# Side-chain changes in a minibinder against a DUF504 protein

The target, a DUF504 domain-containing protein from a Euryarchaeota archaeon: MGEPLFPRDVLNRIKWTSGSSLTRAQVVILHRGAPGDRKKIPGSQIISVGHLFFETTEATIPLHRILEIWYDGKLLFDRGSVRNKESD

The 76-residue starting binder: SAEEEERRVLEDFREMVLEALAQAEDPQDVLREMKSPRVRRRVSAAQPEYGLYWLKKLGIVKRLVAEREAEMAAAQ

The site centred on the target's Gly50–Phe53 stretch and nearby Thr60, Pro62 and His64, with Phe6, Glu55 and Arg65 around them. All structures and binding verdicts here came from computation, not experiment. Each mutant was compared with the parent sequence, meaning the best design up to that point. Changes always refer to binder residues.

## 1. p.Met16Ser/p.Ala46Ser

This pair was predicted to be helpful and became the parent sequence. In helix 1, Ser16 kept methionine's contact with target His64 but gave up target Leu52. In helix 3, Ala46 had only grazed the target, whereas Ser46 hydrogen-bonded to the backbone of target Thr60. Either change could have supplied the gain.

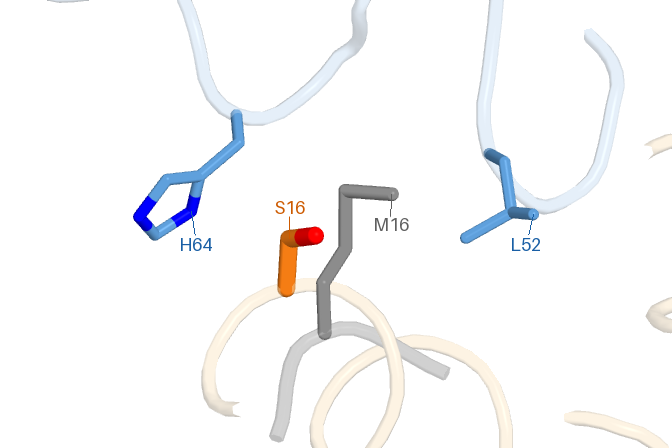
The p.Met16Ser change beside target Leu52 and His64, with the old side chain gray, the new one orange and target residues blue. Only one of the repeated predictions is pictured each time, with dashes for its possible hydrogen bonds; the description keeps to bonds found in a majority of the models.

## 2. p.Ala24Tyr/p.Glu33Tyr

The mutant was predicted to bind far worse and could not be placed reliably. Binder Glu33, in helix 2, had hydrogen-bonded to the backbone of target His51, Leu52 and Phe53. A carboxylate suits exposed backbone NH groups, and tyrosine probably could not replace it. Bulk at loop position 24, beside target His51, may also have mattered.

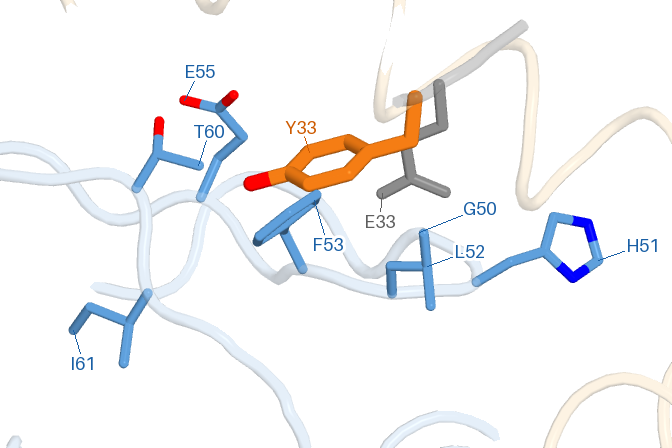
The p.Glu33Tyr change laid onto the parent's pose, near target Gly50–Phe53, Glu55, Thr60 and Ile61.

## 3. p.Glu19Asp/p.Glu33Asp

Shortening both glutamates made the modelled interface deteriorate sharply. Binder Asp19 still touched target Phe6 but lost the salt bridge to target Arg79. Binder Asp33 bonded to the backbone of target His51 and Leu52, but no longer Phe53. Charge was conserved, so reach was the likely problem.

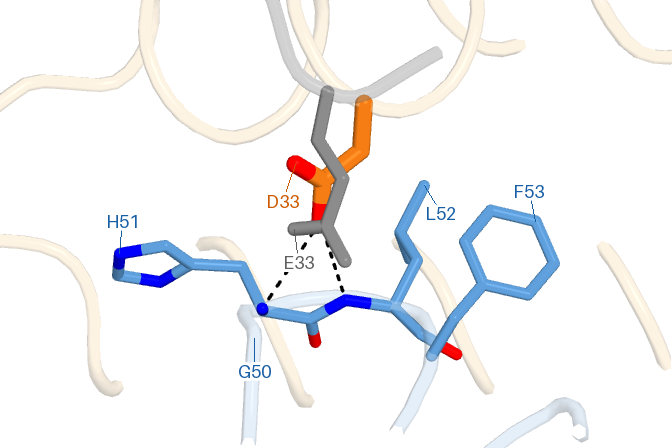
The p.Glu33Asp change beside target Gly50–Phe53.

## 4. p.Glu19Asn/p.Tyr50Ile

These changes were expected to hurt. Neutral Asn19 lost the salt bridge to target Arg79, while Ile50, in a binder loop, kept tyrosine's contacts with target Pro62 and Arg65 but not Phe53. Binder Ser46 also lost its hydrogen bond. New contacts, including binder Asp12 pairing with target Arg79, apparently did not compensate.

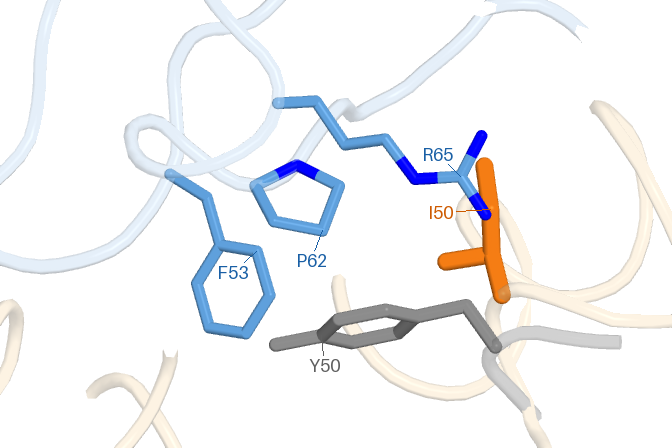
The p.Tyr50Ile change with target Phe53, Pro62 and Arg65.

## 5. p.Glu33Ile/p.Arg42Tyr

The pair was predicted to be very harmful, leaving no trustworthy binding mode. Isoleucine's side chain could not make Glu33's hydrogen bonds. Binder Arg42, in helix 3, had formed a salt bridge with target Glu55 and hydrogen bonds to target Thr56, Ala59 and Thr60, a network that uncharged tyrosine was unlikely to reproduce.

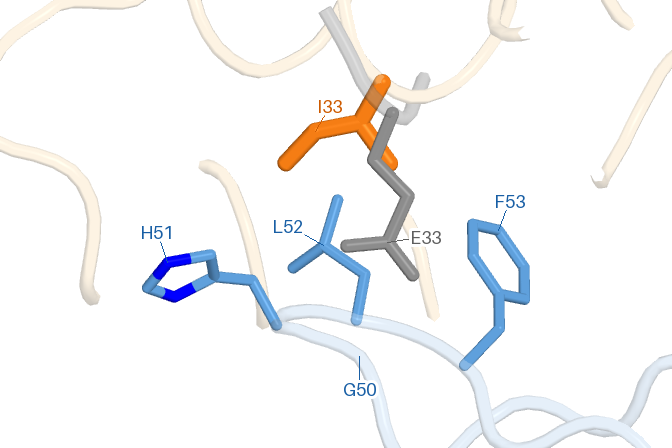
The p.Glu33Ile change beside target Gly50–Phe53.

## 6. p.Ser16Met/p.Met34Ile

Here the modelled interface deteriorated greatly. The restored Met16 touched target Leu63 as well as His64, and binder Ile34 lay against target Leu52 and Phe53, as methionine had. Binder Ser46 lost its hydrogen bond, but the contacts hardly explained so large a drop. Branched isoleucine may have suited helix 2 less well.

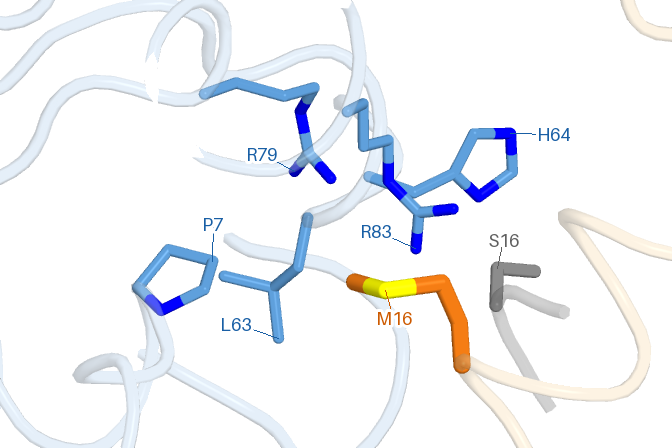
The p.Ser16Met change with target Pro7, Leu63, His64, Arg79 and Arg83.

## 7. p.Ala24Glu/p.Glu33His

This combination was expected to hurt badly, and its placement was uncertain. Histidine is shorter than glutamate and lacks its negative charge, so it probably could not grip the target's His51–Phe53 backbone. The new glutamate at binder position 24, near target His51, evidently offered no rescue.

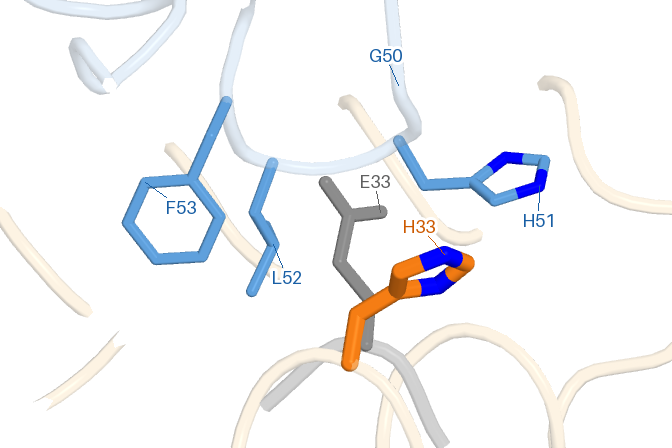
The p.Glu33His change beside target Gly50–Phe53.

## 8. p.Ser16Leu/p.Ser46Ala

These changes were predicted to be harmless, without improving on the parent sequence. Binder Leu16 added contacts with target Leu52 and Leu63, while Ala46 gave up the bond to target Thr60. Binder Gln47 and Glu49 also lost their polar links to target Arg65. Extra hydrophobic packing may have offset those losses.

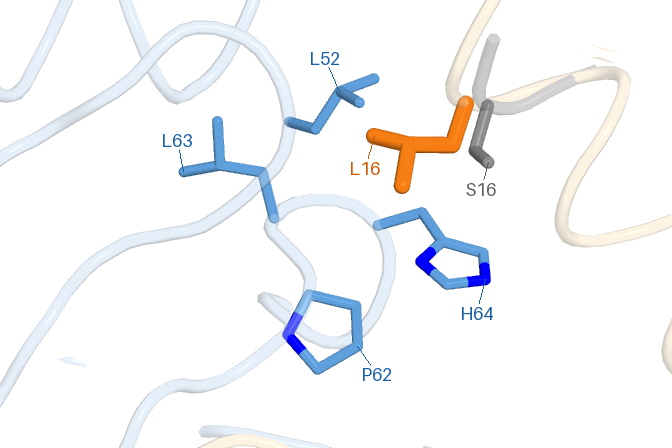
The p.Ser16Leu change with target Leu52, Pro62, Leu63 and His64.

## 9. p.Ala20Asp/p.Trp54Leu

Predicted binding was far worse, with no dependable docking arrangement. Binder Ala20 had sat against target His51, where a charged group may not have fitted. Binder Trp54, in helix 4, had only brushed target Phe53 but could have supported the binder's fold. The two effects could not be separated.

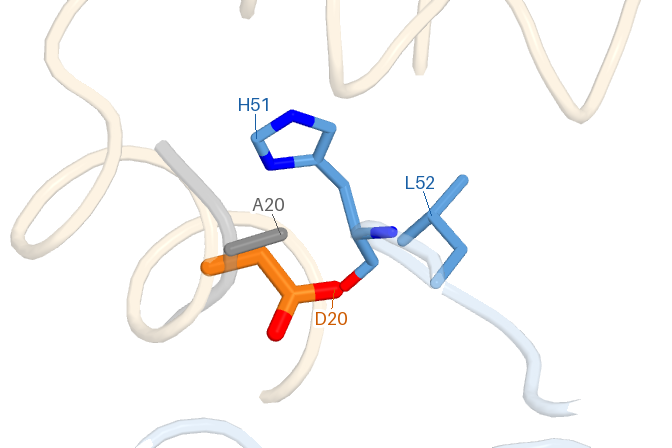
The p.Ala20Asp change laid onto the parent's pose, beside target His51 and Leu52.

## 10. p.Asp12Asn/p.Glu49Gln

Swapping both acids for amides was predicted to be harmful, and the binder adopted a different pose. Binder Glu49 had formed a salt bridge with target Arg65, whereas Gln49 merely grazed target Thr57. Binder position 12 lost a faint contact with target His64. The salt bridge may have helped set the orientation.

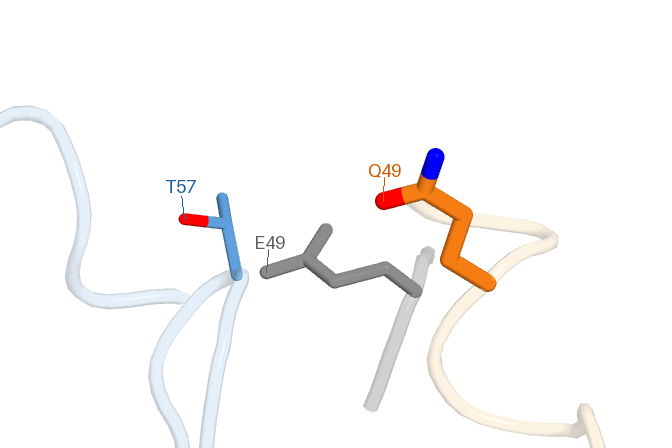
The p.Glu49Gln change near target Thr57, with the old binder laid onto the new pose.

## 11. p.Glu33Lys/p.Ser46His

The modelled interface deteriorated severely, and no convincing complex emerged. Lysine put a hydrogen-bond donor where the target's His51–Phe53 backbone appeared to need an acceptor. Histidine may also have crowded the spot where binder Ser46 had met target Thr60.

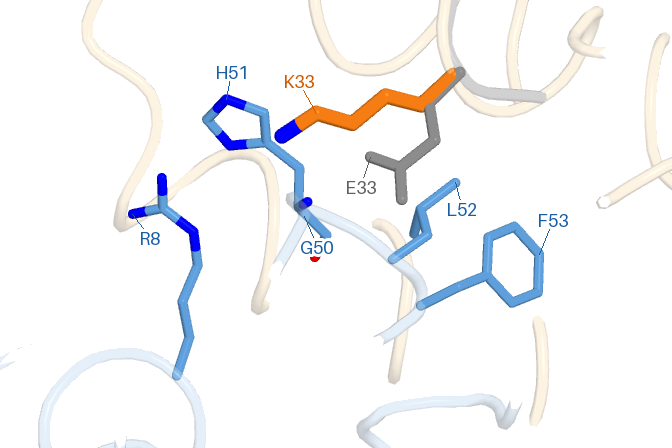
The p.Glu33Lys change laid onto the parent's pose, with target Arg8 and Gly50–Phe53.

## 12. p.Ala22Leu/p.Leu52Arg

This mutant was predicted to bind better and became the parent sequence. Binder Leu22, in helix 1, lightly touched target Phe6, which alanine had not consistently reached. Binder loop position 52 made no lasting target contact as leucine or arginine. The contacts explained little of the gain, and neither change was tested alone.

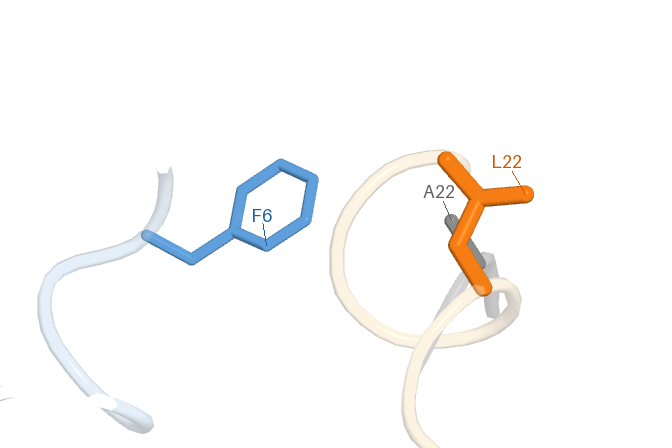
The p.Ala22Leu change beside target Phe6.

## 13. p.Glu4Asn/p.Arg8Lys

Both changes together were predicted to be harmless, and the parent sequence stayed. Binder position 4 remained off the interface, and binder position 8 lost only a glancing contact with target Lys85. This end of helix 1 seemed to contribute little.

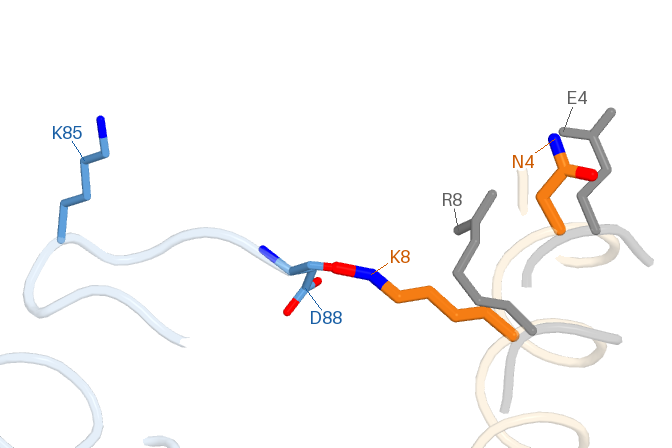
The p.Arg8Lys and p.Glu4Asn changes, with target Lys85 and Asp88.

## 14. p.Arg38Met/p.Tyr50Arg

The pair was expected to hurt greatly. In helix 3, binder Met38 lost arginine's salt bridge to target Glu55. Binder Arg50 gained a hydrogen bond to target His31, but left target Phe53 and brought positive charge close to target Arg65. Binder Ser46 and Gln47 lost hydrogen bonds too. Lost attraction and new repulsion plausibly combined.

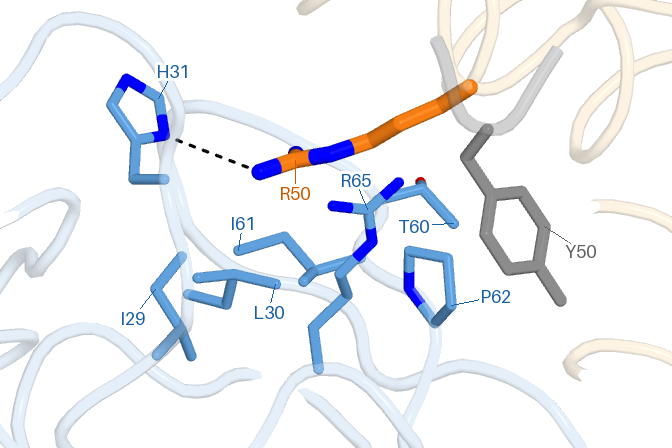
The p.Tyr50Arg change with target Ile29–His31, Thr60–Pro62 and Arg65.

## 15. p.Leu22Ala/p.Glu33Pro

This mutant was predicted to bind much worse and had no credible placement. Alanine at binder position 22 had been tolerated earlier, making proline the likelier cause. It removed the carboxylate facing the target's His51–Phe53 backbone and may have distorted helix 2.

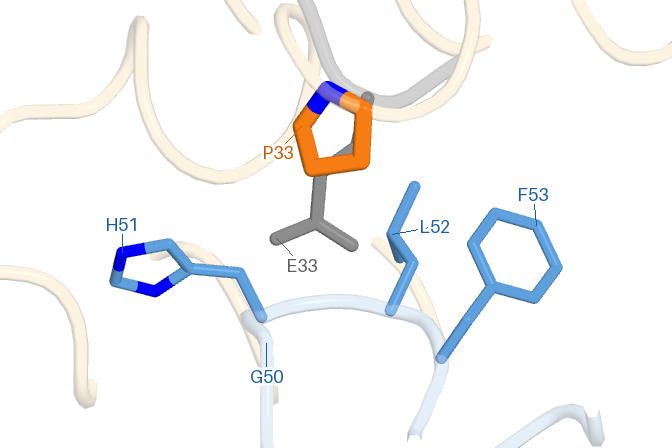
The p.Glu33Pro change laid onto the parent's pose, beside target Gly50–Phe53.

## 16. p.Ser16Gly/p.Glu33Asp

The modelled interface deteriorated with this pair. Binder Asp33 again bonded to the backbone of target His51 and Leu52 but missed Phe53. Binder Gly16 only skimmed target Leu52 and His64, and may have loosened helix 1. A salt bridge gained between binder Glu19 and target Arg79 was apparently not enough.

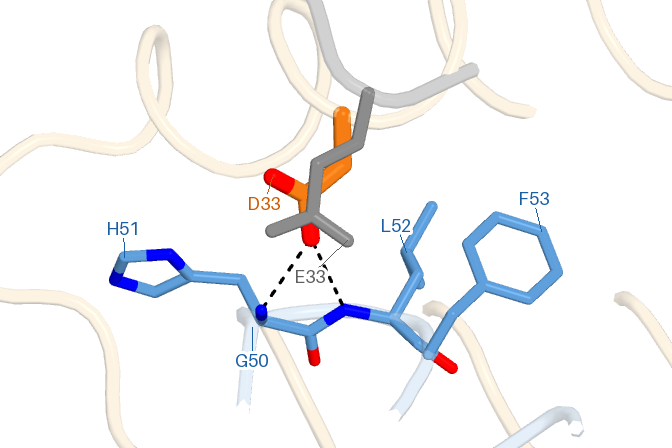
The p.Glu33Asp change with target Gly50–Phe53.

## What the target wants from a binder

The best design was mutant 12: SAEEEERRVLEDFRESVLEALLQAEDPQDVLREMKSPRVRRRVSASQPEYGRYWLKKLGIVKRLVAEREAEMAAAQ

It carried p.Met16Ser/p.Ala22Leu/p.Ala46Ser/p.Leu52Arg and was predicted to bind far better than the starting binder, with a confidently modelled interface.

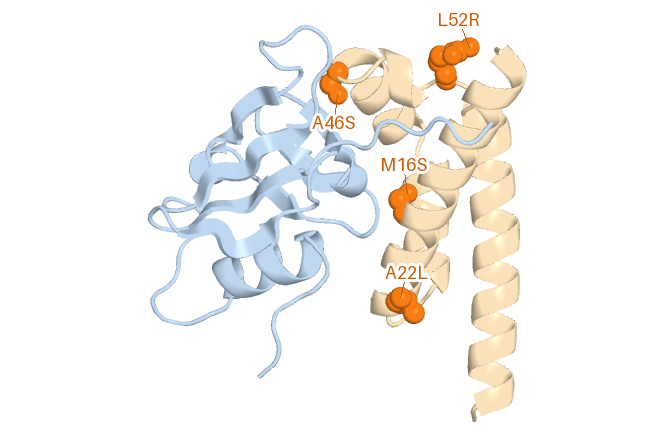
The final complex, with the target pale blue, the binder pale orange and side chains that differ from the start as orange spheres.

The predictions most consistently favored glutamate at binder position 33, long enough to hydrogen-bond along the target's His51–Phe53 backbone. Every replacement fared worse, although each came with a second change. Aspartate kept part of the network, while the other replacements left the pose uncertain.

Around that anchor, the models favored hydrophobic cover for target Leu52, Phe53 and Pro62, shared among binder Val30, Met34, Val39, Val43 and aromatic Tyr50. They also favored complementary charges, with binder Arg38 and Arg42 facing target Glu55, and binder Glu49 facing target Arg65. Small side chains suited binder positions 20 and 46, and position 16 accepted serine or, alongside Ala46, leucine.

The paired changes argued against shortening the glutamate at position 33, neutralizing the salt bridges, adding charge at position 20, or placing a positive side chain at position 50 beside target Arg65.